# Fitting a nanobody to the helices of a DUF86 protein

The target, a DUF86 domain-containing protein from Phaeodactylibacter sp., offers a largely helical site where nonpolar side chains lie among lysines. A binder must cover the greasy surface while accommodating those flexible, charged neighbours. All structures and binding effects described here come from computation rather than measurement.

Target sequence: MSARPDDRERFIHIIEAIDRIKRFTGEMDFEAFSKDEVVQFAIIKNFEIIGEAAYHLTDEVREANPQVEWKKIMAFRHILVHDYYKINLEIVWKARKNKIDELRKQIKEILAENQ

Starting nanobody: EVQLLESGGGLVQAGDSLRLSCAASGRTNDIVLMGWFRQAPGKEREFVAAIFGWADYPYYADSVKGRFTISRDNAKNTVYLQMNSLKPEDTAIYYCAAGVDPDVSLLRRERKYDYWGQGTQVTVSS

Numbering runs sequentially along each chain, not by an antibody scheme. Mutations are always in the binder, and each design is built on and compared with the reference, the best design so far.

## The CDR1 edge and the CDR2 loop

Asp30Tyr ranks worse than the starting design. The binder's Asp30 forms a salt bridge with target Lys71, which the uncharged tyrosine only grazes. Losing that pairing probably explains the cost.

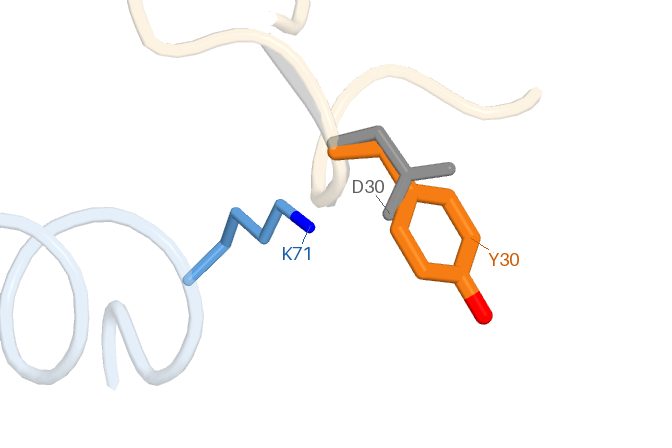
Asp30Tyr beside target Lys71, with the old side chain in gray, the new one in orange and target residues in blue. These views use one predicted model apiece and draw its polar contacts as dashes; the description keeps to bonds found in a majority of the models.

Gly53Asn + Trp54Thr + Ala55Phe + Asp56Ser ranks far worse. The model cannot place this binder reliably, so only the old contacts offer clues. Binder Trp54 nestles among target residues including Lys72, Ile73, Phe76 and Ala95, while binder Asp56 pairs with target Lys99. Removing the large ring is a plausible cause, but the mutations cannot be separated.

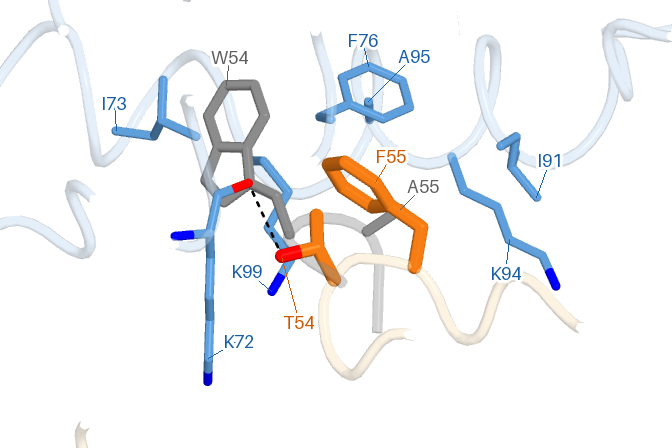
Trp54Thr and Ala55Phe with target Lys72, Ile73, Phe76, Ile91, Lys94, Ala95 and Lys99.

Gly53Ser alone is predicted to strengthen binding and becomes the reference. Like glycine, serine only brushes target Lys72, but the pose shifts. Binder Asn29 gains a hydrogen bond to the backbone of target Pro66, and binder Val32 and Phe52 reach target Ala75, although the Asp56 salt bridge is among the contacts lost. Serine may act indirectly, by restricting the loop's shape.

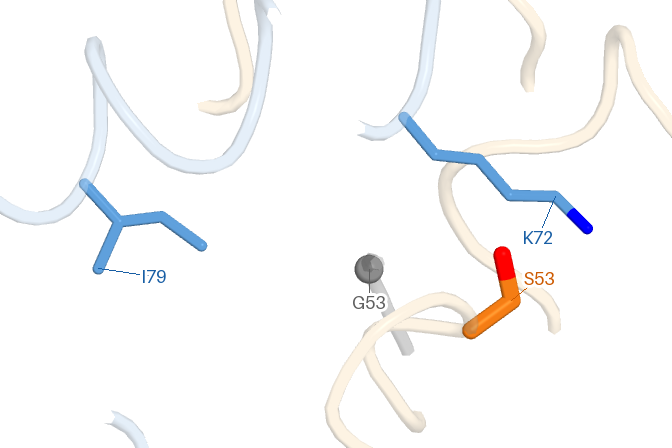
Gly53Ser near target Lys72 and Ile79.

Asn29Pro + Phe52Val + Asp56Glu + Tyr57Leu ranks worse. Proline gives up the hydrogen bond to target Pro66, and leucine the one to target Asn88. Where phenylalanine spans target Ala75, Phe76, Ile79 and Ile91, the smaller valine holds only Ile79. A new salt bridge from binder Glu56 to target Lys94 apparently cannot offset the combined losses.

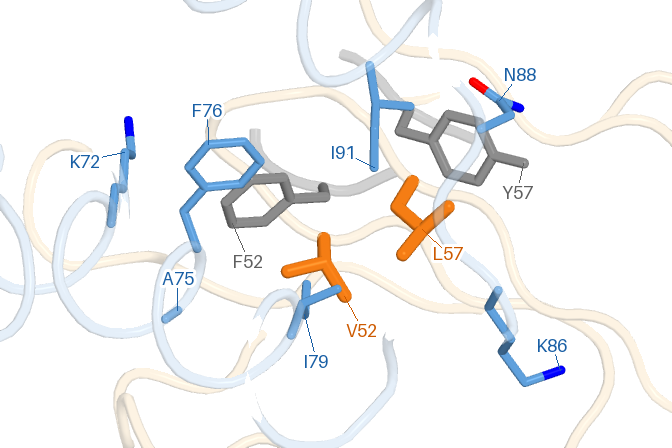
Phe52Val and Tyr57Leu with target Ala75, Phe76, Ile79, Asn88 and Ile91.

With Thr28Arg + Ser53Phe + Asp56Pro + Asp103Ile, the design ranks far worse. Binder Phe53 leans against target Lys72, Pro56 makes a backbone hydrogen bond to target Lys94, and Arg28 finds no lasting partner. Binder Ile103 keeps aspartate's contact with target His78 but cannot offer side-chain hydrogen bonds. Although binder Asn29 loses its bond to target Pro66, the contacts do not explain so large a drop.

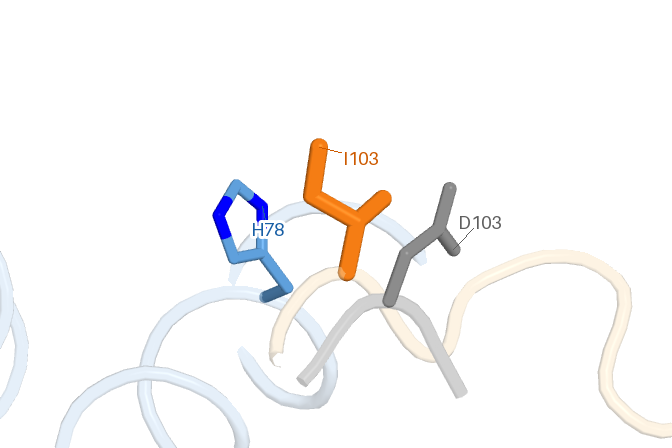
Asp103Ile beside target His78.

## The nonpolar surface from Ala75 to Ala95

Ala55Val ranks better and is carried forward. Alanine rests against target Ile91, whereas valine also reaches target Lys94 and Ala95. Its additional methyl groups probably fill spare room along this helix.

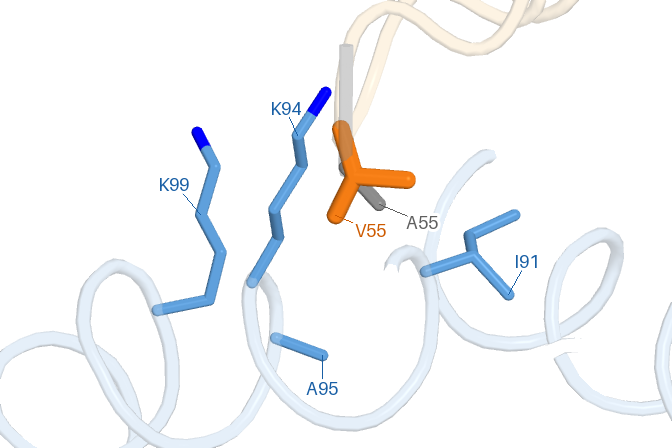
Ala55Val with target Ile91, Lys94, Ala95 and Lys99.

Val104Thr, in CDR3, leaves the ranking essentially unchanged, so the reference stands. Valine lies against target Ala75 and Ile79, while the similarly shaped but more polar threonine only skims them and His78. That packing seems to contribute little.

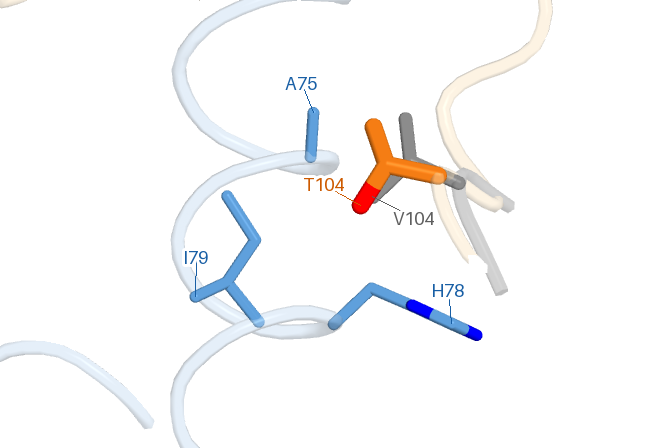
Val104Thr near target Ala75, His78 and Ile79.

Val55His is predicted to weaken binding greatly. Histidine meets the same target residues, Ile91, Lys94 and Ala95, though binder Phe52 loses touch with Ile91. A bulkier, polar ring may fit poorly where a compact hydrocarbon sits comfortably. Touching the same neighbours does not guarantee the same fit.

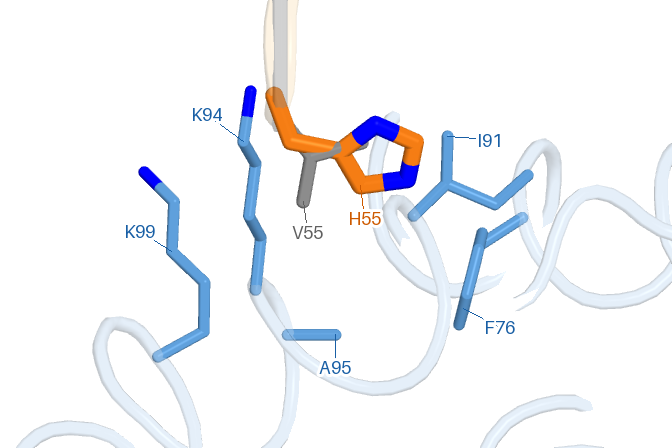
Val55His with target Phe76, Ile91, Lys94, Ala95 and Lys99.

Asn29Ser + Ile31Phe + Phe52Leu + Ser105Lys ranks below the reference. The hydrogen bond from binder position 29 to target Pro66 disappears, and Leu52 retains only target Ile79 from phenylalanine's broad footprint. Binder positions 31 and 105 keep their contacts with target Lys72 and His82, respectively. The losses at 29 and 52 are the likeliest causes, though neither is isolated.

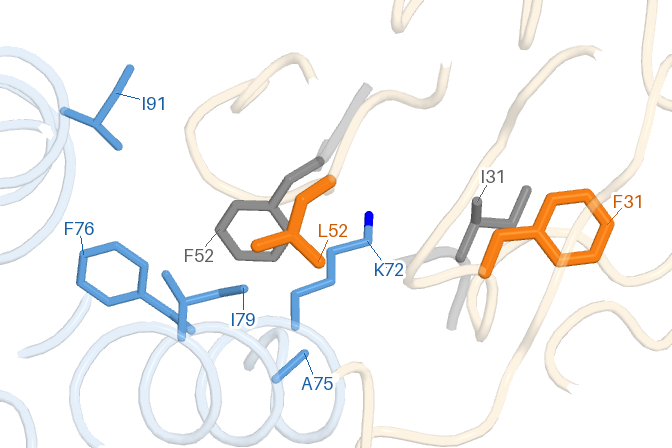
Phe52Leu and Ile31Phe with target Lys72, Ala75, Phe76, Ile79 and Ile91.

Tyr57Asp makes no appreciable difference to the ranking and is not kept. Aspartate hydrogen-bonds to target Asn88, which tyrosine lies against, and still contacts target Ile91. The aromatic ring appears dispensable here.

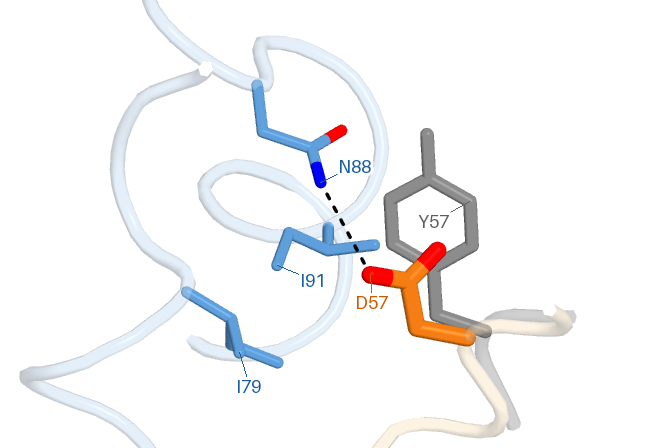
Tyr57Asp with target Ile79, Asn88 and Ile91.

Trp54Gly brings a large predicted weakening of binding. Tryptophan hydrogen-bonds to target Glu69 and is surrounded by target Lys72, Ile73, Phe76, Ala95 and Lys99. Glycine keeps only a backbone hydrogen bond to Lys99. This single mutation suggests that filling the pocket anchors the interface, although glycine may also loosen the loop.

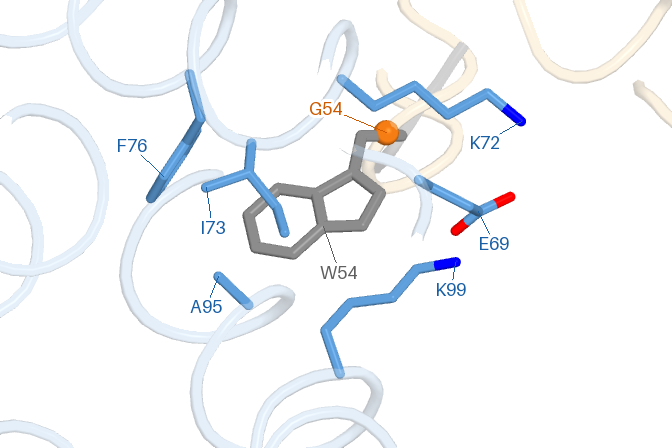
Trp54Gly among target Glu69, Lys72, Ile73, Phe76, Ala95 and Lys99.

Tyr57Leu, now on its own, ranks better and becomes the reference. Leucine trades contact with target Asn88 for Ile79 while keeping Ile91, and binder Val55 reaches target Phe76. An aliphatic side chain plausibly suits the two isoleucines better than tyrosine or aspartate does. The same mutation appeared earlier in a lower-ranking combination, so a group's result is no verdict on each member.

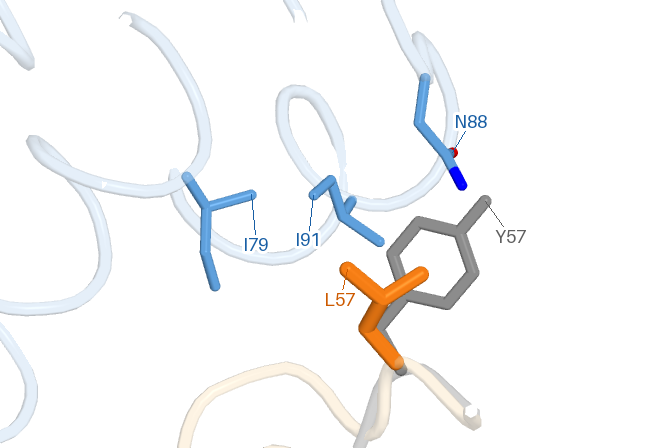
Tyr57Leu with target Ile79, Asn88 and Ile91.

## Around Lys71 and the rim

Asn29Asp + Ile31Leu + Tyr59Val + Pro102Leu ranks far worse. Binder Asp29 loses the bond to target Pro66, as expected when a hydrogen-bond donor is removed. Binder Pro102 fits against target Lys71, Met74 and Ala75; leucine exchanges Ala75 for target Tyr55 and may relax CDR3. Binder positions 31 and 59 have little contact either way. No single mutation can be blamed.

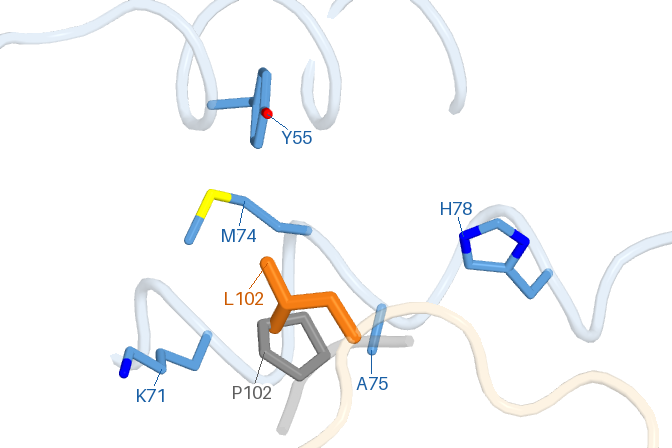
Pro102Leu with target Tyr55, Lys71, Met74, Ala75 and His78.

Val100Asp ranks level with the reference, which stays. A faint contact with target Lys71 becomes a salt bridge, yet no benefit follows. Perhaps the new pairing only repays the cost of stripping water from the charges.

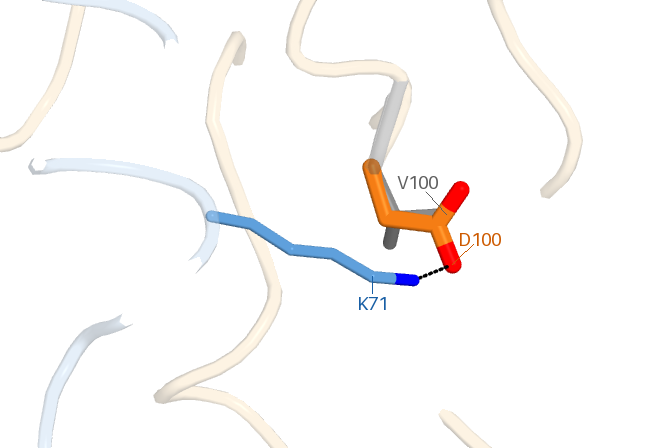
Val100Asp beside target Lys71.

Pro58Thr also leaves predicted binding about the same and is set aside. Neither residue makes sustained contact with the target, and the loop seems to tolerate losing proline's rigidity.

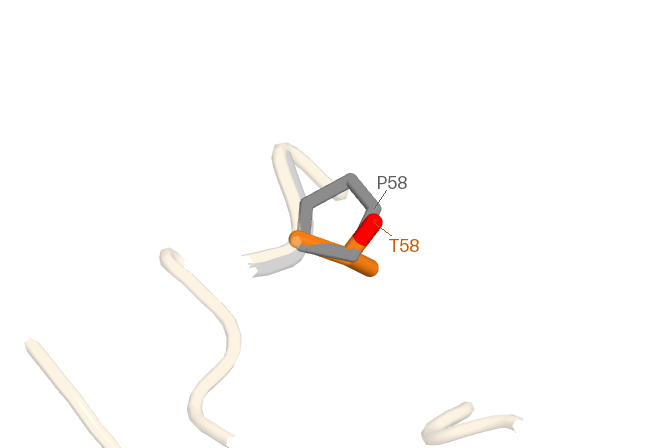
Pro58Thr, with no target residue close enough to be drawn.

## The pocket beside Lys72 and Phe76

Ser53Leu + Trp54Tyr + Val104Thr + Glu110Pro is predicted to strengthen binding, and all four mutations are carried forward. Binder Leu53 settles against target Lys72. Tyr54 keeps a ring among target Glu69, Lys72, Ile73, Phe76 and Lys99, though without tryptophan's hydrogen bond to Glu69 or its contact with Ala95. Binder Asn29 and Ile31 gain backbone hydrogen bonds to target Lys72. Thr104 touches only lightly and was neutral alone, and Pro110 has no persistent contact. The CDR2 pair is therefore a plausible source of the gain, but this remains an inference.

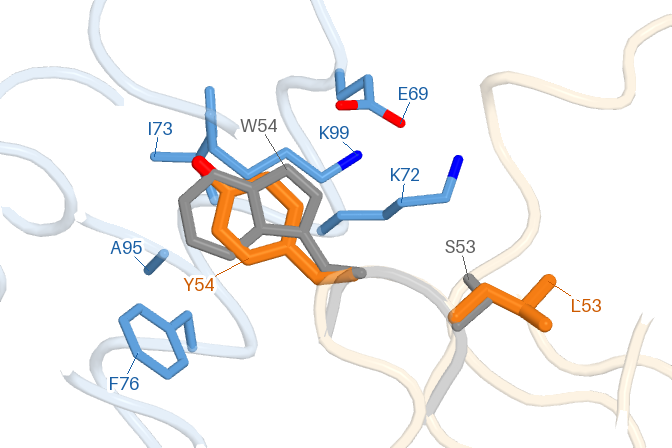
Trp54Tyr and Ser53Leu with target Glu69, Lys72, Ile73, Phe76, Ala95 and Lys99.

Arg27Lys + Phe52Leu + Asp56Pro + Thr104Lys ranks far worse, and the model finds no dependable binding position. In the reference, binder Phe52 covers target Ala75, Phe76 and Ile79, while the other three residues touch lightly or not at all. Losing that ring, constraining CDR2 with proline or placing a charge near nonpolar surface could each contribute.

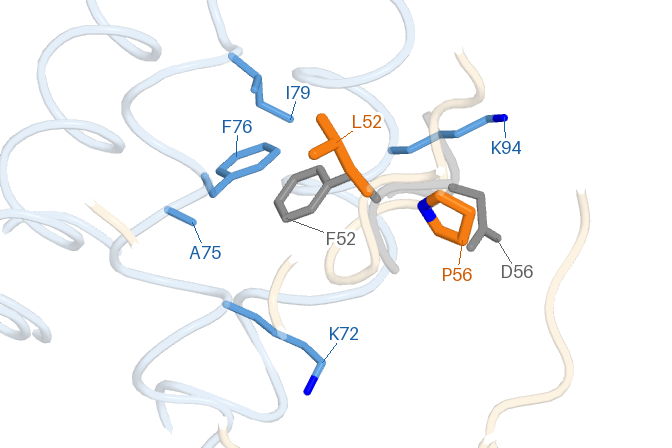
Phe52Leu and Asp56Pro with target Lys72, Ala75, Phe76, Ile79 and Lys94.

## The whole interface

The best design carries Gly53Leu + Trp54Tyr + Ala55Val + Tyr57Leu + Val104Thr + Glu110Pro relative to the start. It ranks far better than the starting nanobody, and its interface is predicted with confidence.

Final nanobody: EVQLLESGGGLVQAGDSLRLSCAASGRTNDIVLMGWFRQAPGKEREFVAAIFLYVDLPYYADSVKGRFTISRDNAKNTVYLQMNSLKPEDTAIYYCAAGVDPDTSLLRRPRKYDYWGQGTQVTVSS

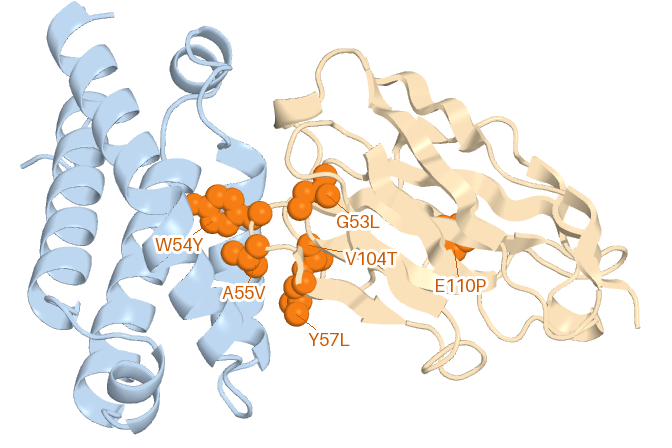
The final complex, with the target in pale blue, the binder in pale orange and side chains that differ from the start as orange spheres.

The predictions favor a largely nonpolar CDR2 at the centre. Binder position 54 wants a large aromatic ring, tryptophan or tyrosine, beside target Ile73 and Phe76. Position 55 suits a compact valine against target Ile91, Lys94 and Ala95, and position 57 a leucine against target Ile91. At 53, serine improves on glycine, and leucine against target Lys72 belongs to the best combination.

Binder Phe52 over target Ala75, Phe76 and Ile79, and Asn29 bonding to the target backbone at Pro66, also look worth keeping. Every design replacing either ranks worse, though always with other mutations present. In CDR3, Pro102 rests on target Met74 and Ala75 and Asp103 hydrogen-bonds to target His78, but neither is tested alone.

The predictions argue against emptying the pocket at binder position 54, putting histidine at 55 or trading Asp30 for tyrosine. An added salt bridge from position 100 to target Lys71 brings no evident gain, and the clearest improvements from new contacts come from well-sized nonpolar side chains.